# Designing a nanobody against a Brevibacillus NUDIX hydrolase

How does a binder grip a surface that mixes charged side chains, greasy ones and exposed backbone? This site on a Brevibacillus NUDIX hydrolase has all three, spread across strands and loops. Every structure here is a model, and every verdict on binding comes from computation rather than measurement.

Target sequence: MELLHVNVAYVLLYDPDADKVLMVQNEEHWSLPGGKREAGELLCDAAKREAMEETGLSVQVGQIVHVSEKVIGREFATFVTFMGEIVGGELGTTDSEIQASGKALPKQKS

Starting nanobody: QVQLVESGGGLVQVGGSLRLSCVVSGSSFKYAIAGWYRQAPGKRREMVADITNSGITDYAGSVKGRFTISRDNAKKTSYLQMNNVKPEDTGVYYCRLLNTRSYWGQGTQVTVSS

Computed backbone of the complex, before any changes:
Amino acid sequence: MELLHVNVAYVLLYDPDADKVLMVQNEEHWSLPGGKREAGELLCDAAKREAMEETGLSVQVGQIVHVSEKVIGREFATFVTFMGEIVGGELGTTDSEIQASGKALPKQKS
Amino acid sequence: QVQLVESGGGLVQVGGSLRLSCVVSGSSFKYAIAGWYRQAPGKRREMVADITNSGITDYAGSVKGRFTISRDNAKKTSYLQMNNVKPEDTGVYYCRLLNTRSYWGQGTQVTVSS
């Protein structure tokens, strides 16, 4: 059985004043801003694009802070999370199904 | 130029109520996260409440059930309704607007007295 390989890029945007990371709600599920890489796209560029589409923010992407893999149905998914920094844009989105929100998460990286 | 102007602070008796307002100019309020923070003498500034552009709220455990954050996007204003205040609520209250970066007001003093 041939699996479709997909790569998913996320960006972690930490707010030290609130001790929260910026999350997006897709339908009923919260996740980091991000999504599947498109053809011909670097993962860092996918993270930036998805952040803009989902939150309205322009972000600078730094180091990779987490990688995981999972087979979901017929897809072999690789999830890559980048550390990010907001550098511009305006919090909001043109997609009314996705809302930006802050949530407190335990600090997991050292 | 972005300005955040707090108002409504002052003296309030224990168990009483006070409403703080923060009027924002020079920035897009509609999509920003609005928040209220406080700082008592000798303590770190702490989050009290915030509210997303879609109306999702969060509260510090110490104020949950007593304080309510709200926003009026047409007036570019966020509000903190403080009910059943306690002596430990005394401090300088700052409004915050998170858009492309954090913007902070100058602060308004709230003093709870018996």

Residues are numbered sequentially along each chain, not by an antibody scheme. All edits are to the nanobody, and the starting design is the first lead.

## T52→V and R96→T

In CDR2, T52 grazes target S101, while R96 in CDR3 forms salt bridges with target D15 and D17. What do T52→V and R96→T do together?

Result: The candidate ranks far lower, with no reliable placement on the target. Losing the positive charge opposite the aspartates is the likelier cause, though neither edit is isolated.

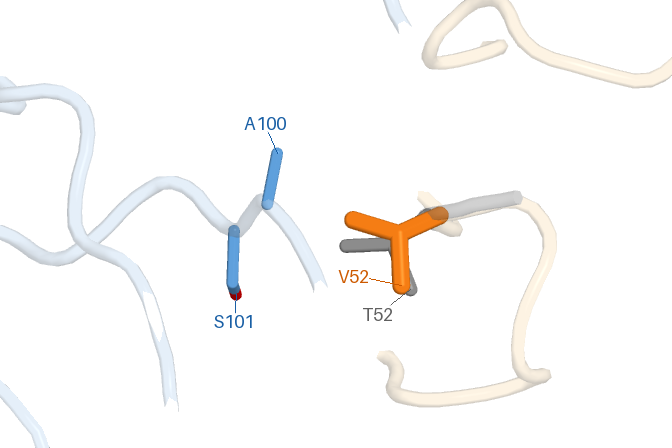
T52→V laid onto the earlier pose near target A100 and S101, with the old side chain gray, the new one orange and target residues blue. Throughout, dashed lines are the polar contacts of just the one model drawn; the text follows the consensus of the predictions, so the two can differ.

## Y31→T

The ring of Y31 in CDR1 rests on target L91 and G92. How does the smaller side chain of Y31→T fare?

Result: It ranks higher and becomes the current lead. T31 hydrogen-bonds to target E90 and the L91 backbone, suggesting that a short polar residue suits this loop better than a ring.

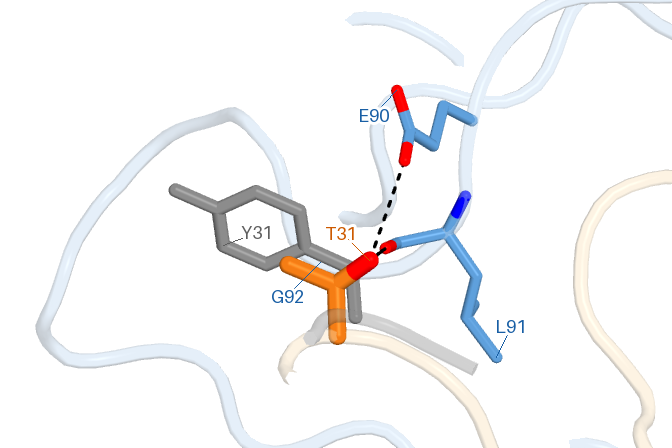
Y31→T beside target E90, L91 and G92.

## T52→N and L98→F

T52 now lies against target S101, and L98 in CDR3 only brushes target D15 and L91. What follows from T52→N with L98→F?

Result: Ranking far higher, this candidate takes the lead. N52 hydrogen-bonds to the backbone of target A100, F98 settles against target L91, and binder S102 gains a hydrogen bond to target D17. The amide's reach and the ring's larger surface may both help.

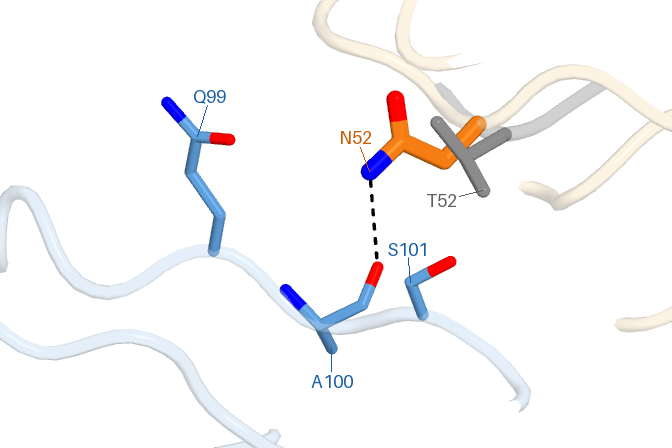
T52→N near target Q99, A100 and S101.

## I33→Q and I56→Y

I33 in CDR1 touches target L91, and I56 in CDR2 touches target W30 and Q99. How do the more polar I33→Q and I56→Y compare?

Result: The pair ranks far lower, despite hydrogen bonds from Q33 to the target G102 backbone and from Y56 to target K103. These may not repay the lost nonpolar contact with L91 and CDR3's loosened hold on target G89 and E90.

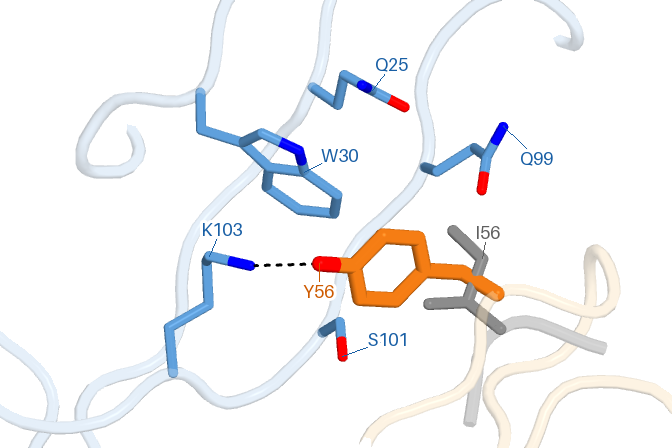
I56→Y with target W30, Q99 and K103.

## S28→I and F98→P

S28 in CDR1 hydrogen-bonds to target E90, and F98 leans on target L91. What happens with S28→I and F98→P?

Result: This ranks far lower, and its binding position is uncertain. Isoleucine has no hydroxyl to offer, and proline may distort CDR3. Either could be responsible.

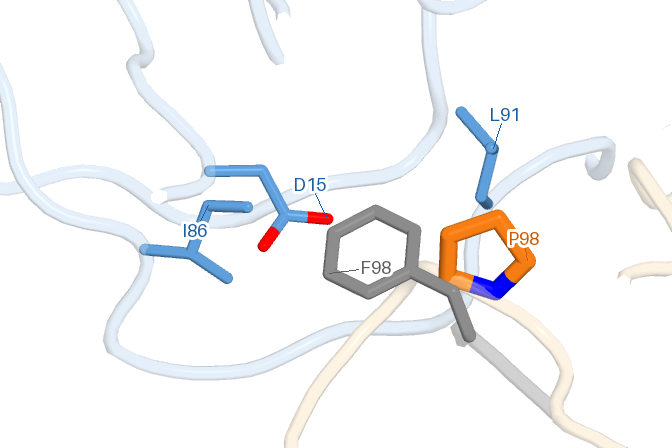
F98→P near target D15, I86 and L91.

## S54→T

S54 in CDR2 sits against target Q99. Does the extra methyl of S54→T matter?

Result: The ranking is essentially unchanged, so serine stays. T54 adds a hydrogen bond to Q99, but a new contact need not improve predicted binding.

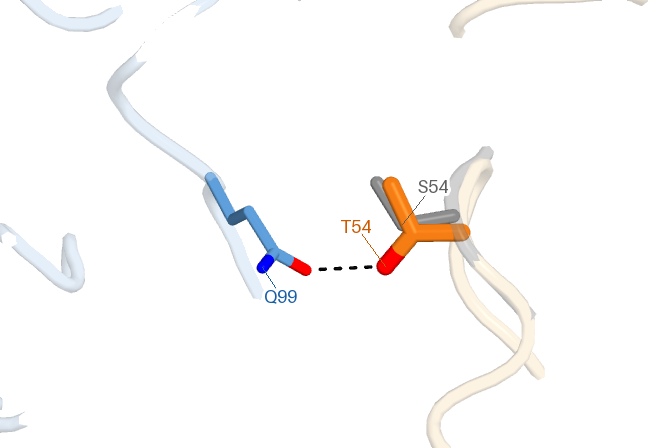
S54→T beside target Q99.

## D50→I and S54→T

D50 in CDR2 forms a salt bridge with target K20, and S54 still touches target Q99. What if D50→I accompanies S54→T?

Result: Now the candidate ranks far lower. I50 meets K20 without complementing its charge, and T54 scarcely reaches Q99. Since S54→T alone is neutral, the lost salt bridge is the probable cause.

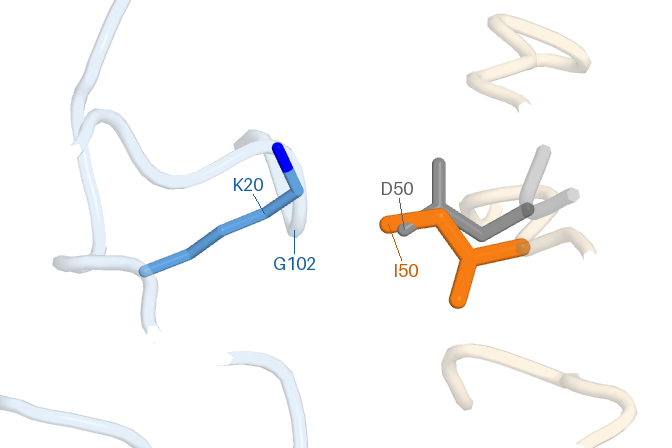
D50→I near target K20 and G102.

## I33→V and T100→I

I33 contacts target L91. T100 in CDR3 rests on target G88 and hydrogen-bonds to the G89 backbone. Where do I33→V and T100→I leave the design?

Result: It ranks far lower. V33 has no lasting target contact, and I100 touches target I86, G88 and G89 but loses the hydrogen bond. N52 and F98 also lose contacts, so the fit may shift more widely.

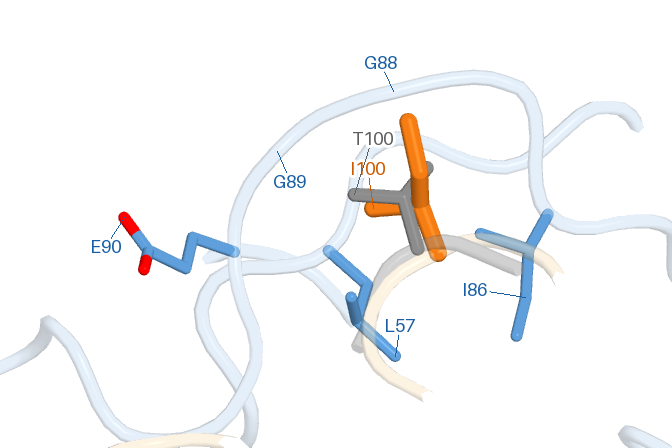
I33→V's partner edit, T100→I, near target I86, G88 and G89.

## D50→E and N99→D

D50 pairs with target K20, while N99 in CDR3 touches target E90 and hydrogen-bonds to the L91 backbone. How are D50→E and N99→D received?

Result: Conservative as they look, they rank far lower and yield no trustworthy docking. Glutamate may be too long for the salt bridge, or D99 may repel E90.

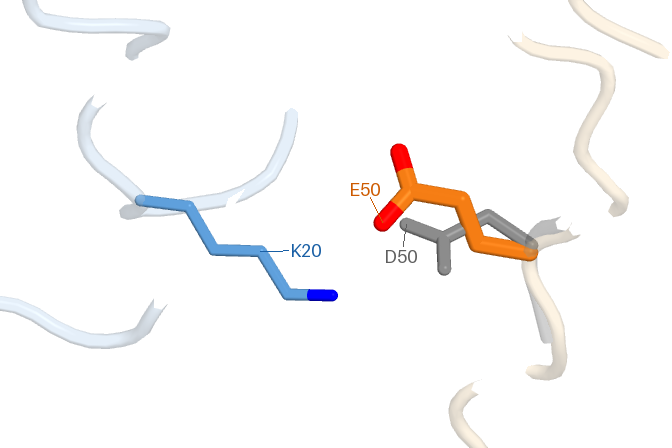
D50→E laid onto the earlier pose beside target K20.

## D58→P and N99→S

D58 in CDR2 also forms a salt bridge with target K20, and N99 holds target E90 and L91. What comes of D58→P with N99→S?

Result: The combination ranks far lower, with no dependable binding arrangement. Proline removes a charge and constrains the backbone, while serine may fall short of the target loop.

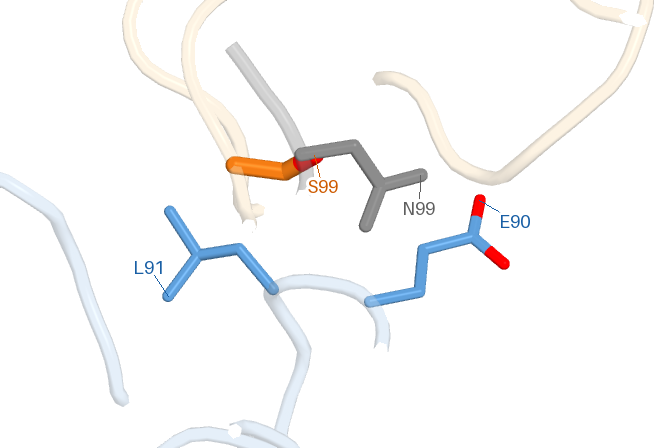
N99→S near target E90 and L91.

## N53→G and T100→S

N53 in CDR2 has no persistent target contact, whereas T100 engages target G88 and the G89 backbone. What is the effect of N53→G with T100→S?

Result: The candidate ranks higher and is the new lead. S100 keeps threonine's contacts, G53 stays clear of the target, and I33 gains contact with target S101. These contacts explain little, though glycine might let CDR2 relax.

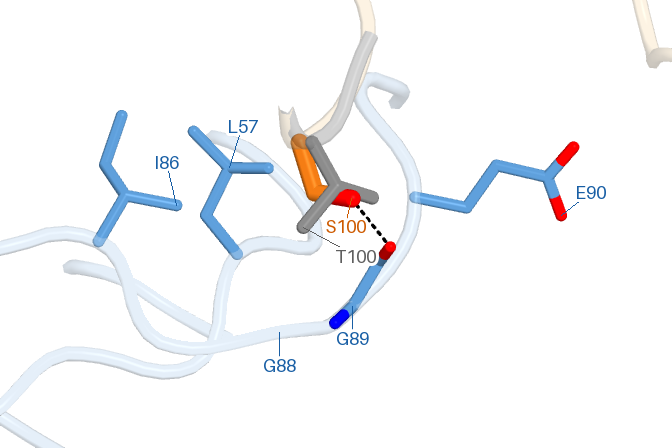
T100→S beside target G88, G89 and E90.

## S100→K

S100 touches target G88 and hydrogen-bonds to the G89 backbone. What does a long, charged side chain do in S100→K?

Result: It ranks about level, and serine is retained. K100 lies along G88 and G89 without the hydrogen bond, and N99 loses its bond to target L91. That hydroxyl at position 100 thus appears dispensable.

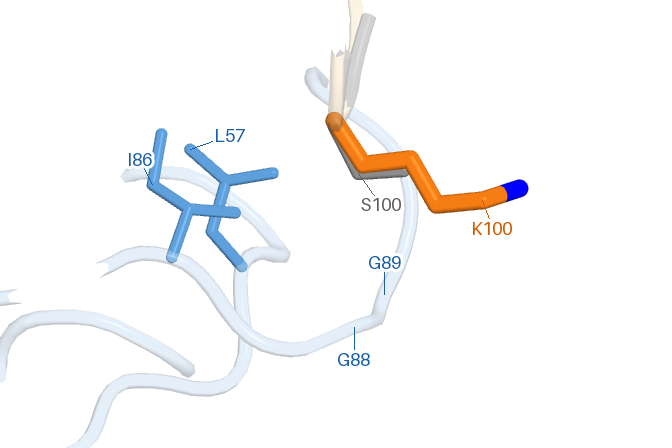
S100→K near target I86, G88 and G89.

## N52→L and D58→Y

N52 touches target S101 and hydrogen-bonds to the A100 backbone, while D58 pairs with target K20. How do N52→L and D58→Y perform?

Result: They rank far lower. L52 contacts target G102 and K103 instead, and Y58 only skims target W30. Such contacts seem a poor exchange for a hydrogen bond and a salt bridge.

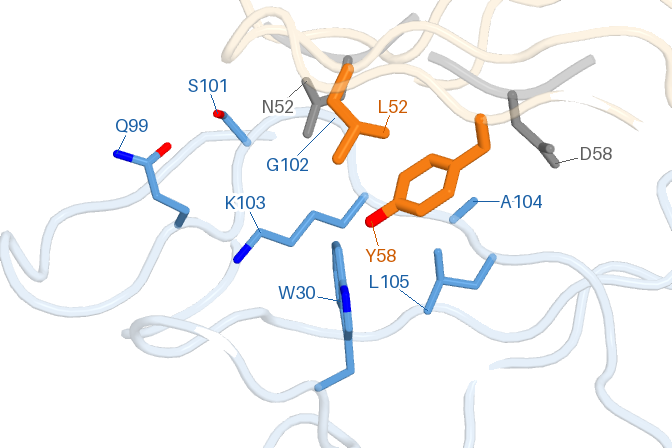
N52→L and D58→Y with target W30, S101, G102 and K103.

## I33→V and S100→T

I33 spans target L91 and S101, and S100 engages target G88 and G89. What happens when I33→V removes a carbon and S100→T adds one?

Result: The design ranks lower. T100 keeps serine's contacts, but V33 hardly reaches L91, and N99 loses its hydrogen bond there. Valine may be too short, although the threonine could contribute.

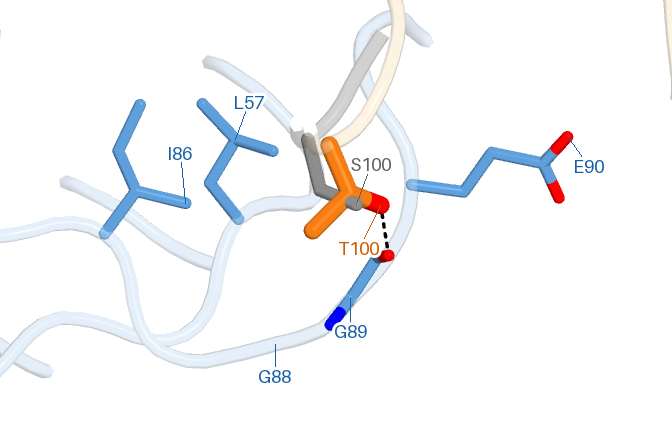
S100→T beside target G88, G89 and E90.

## S28→Q and F98→M

S28 touches and hydrogen-bonds to target E90, and in the current lead F98 rests on target I86. How do S28→Q and F98→M compare?

Result: The ranking holds roughly steady, and the lead is kept. Q28 touches E90 without a hydrogen bond, while M98 only grazes target D15 and L91. Neither the hydroxyl nor the ring seems essential.

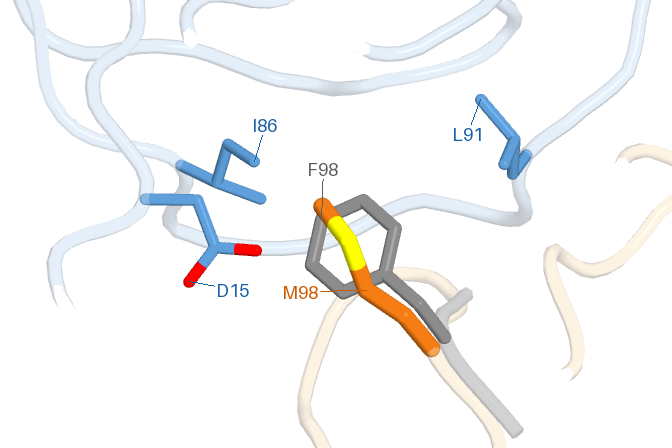
F98→M near target D15, I86 and L91.

## D50→F

D50 still forms its salt bridge with target K20. What does an aromatic ring bring in D50→F?

Result: This single edit ranks far lower and leaves the binding position unresolved. Lost charge and added bulk are both plausible causes, consistent with the other replacements of D50.

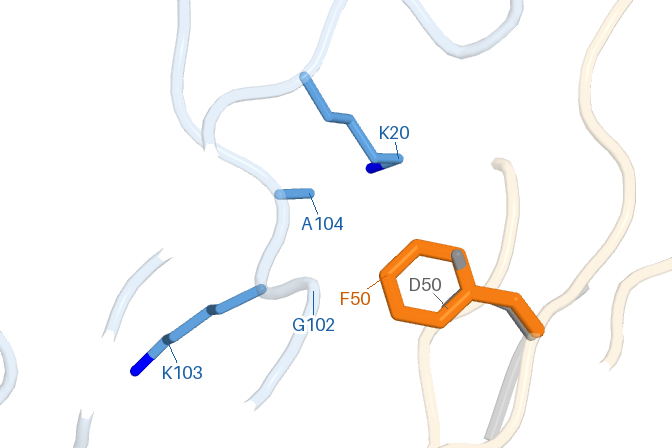
D50→F near target K20, G102 and K103.

## I33→D and S54→H

I33 contacts target L91 and S101, while S54 touches and hydrogen-bonds to target Q99. What do I33→D and S54→H change?

Result: The candidate ranks lower. D33 keeps only L91, H54 touches Q99 without the hydrogen bond, and N99 loses its hold on target E90 and L91. A carboxylate beside leucine is a likely mismatch, but histidine may share the blame.

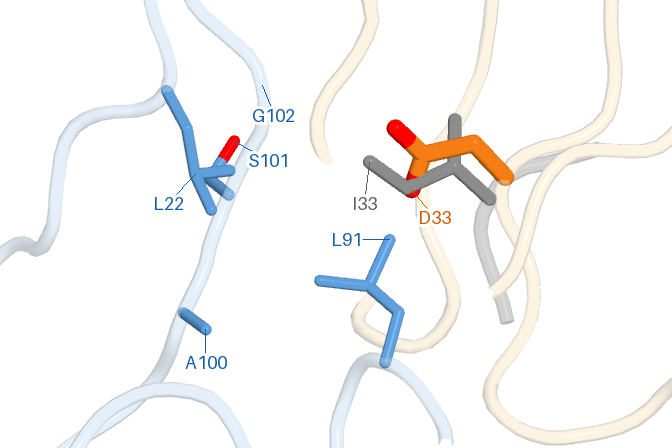
I33→D with target L22, L91 and S101.

## The final design and what the target favors

The best design carries Y31→T, T52→N, N53→G, L98→F and T100→S. It ranks far higher than the start, and its interface is predicted with confidence.

Final nanobody: QVQLVESGGGLVQVGGSLRLSCVVSGSSFKTAIAGWYRQAPGKRREMVADINGSGITDYAGSVKGRFTISRDNAKKTSYLQMNNVKPEDTGVYYCRLFNSRSYWGQGTQVTVSS

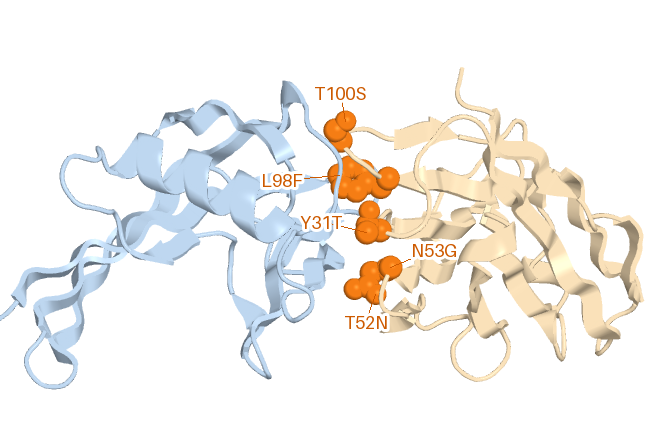
The final complex, with the target pale blue, the binder pale orange and the changed side chains as orange spheres.

The predictions favor matched charges: binder D50 and D58 facing target K20, and R96 facing target D15 and D17. The evidence is most direct for D50. Framework residues Y37 and W104 also lie against target D17.

They also favor compact polar residues that reach target backbone: T31 and N99 at L91, and N52 at A100. Nonpolar contact comes from I33 on target L91, I56 on target W30 and F98 on target I86. Positions 28, 54, 98 and 100 tolerate some substitutions.

The models argue against removing the salt bridges, shortening I33 or making it polar, replacing N99 with aspartate or serine, and putting proline at 58 or 98. Most of these warnings come from paired edits, so the blame on any single residue remains an inference.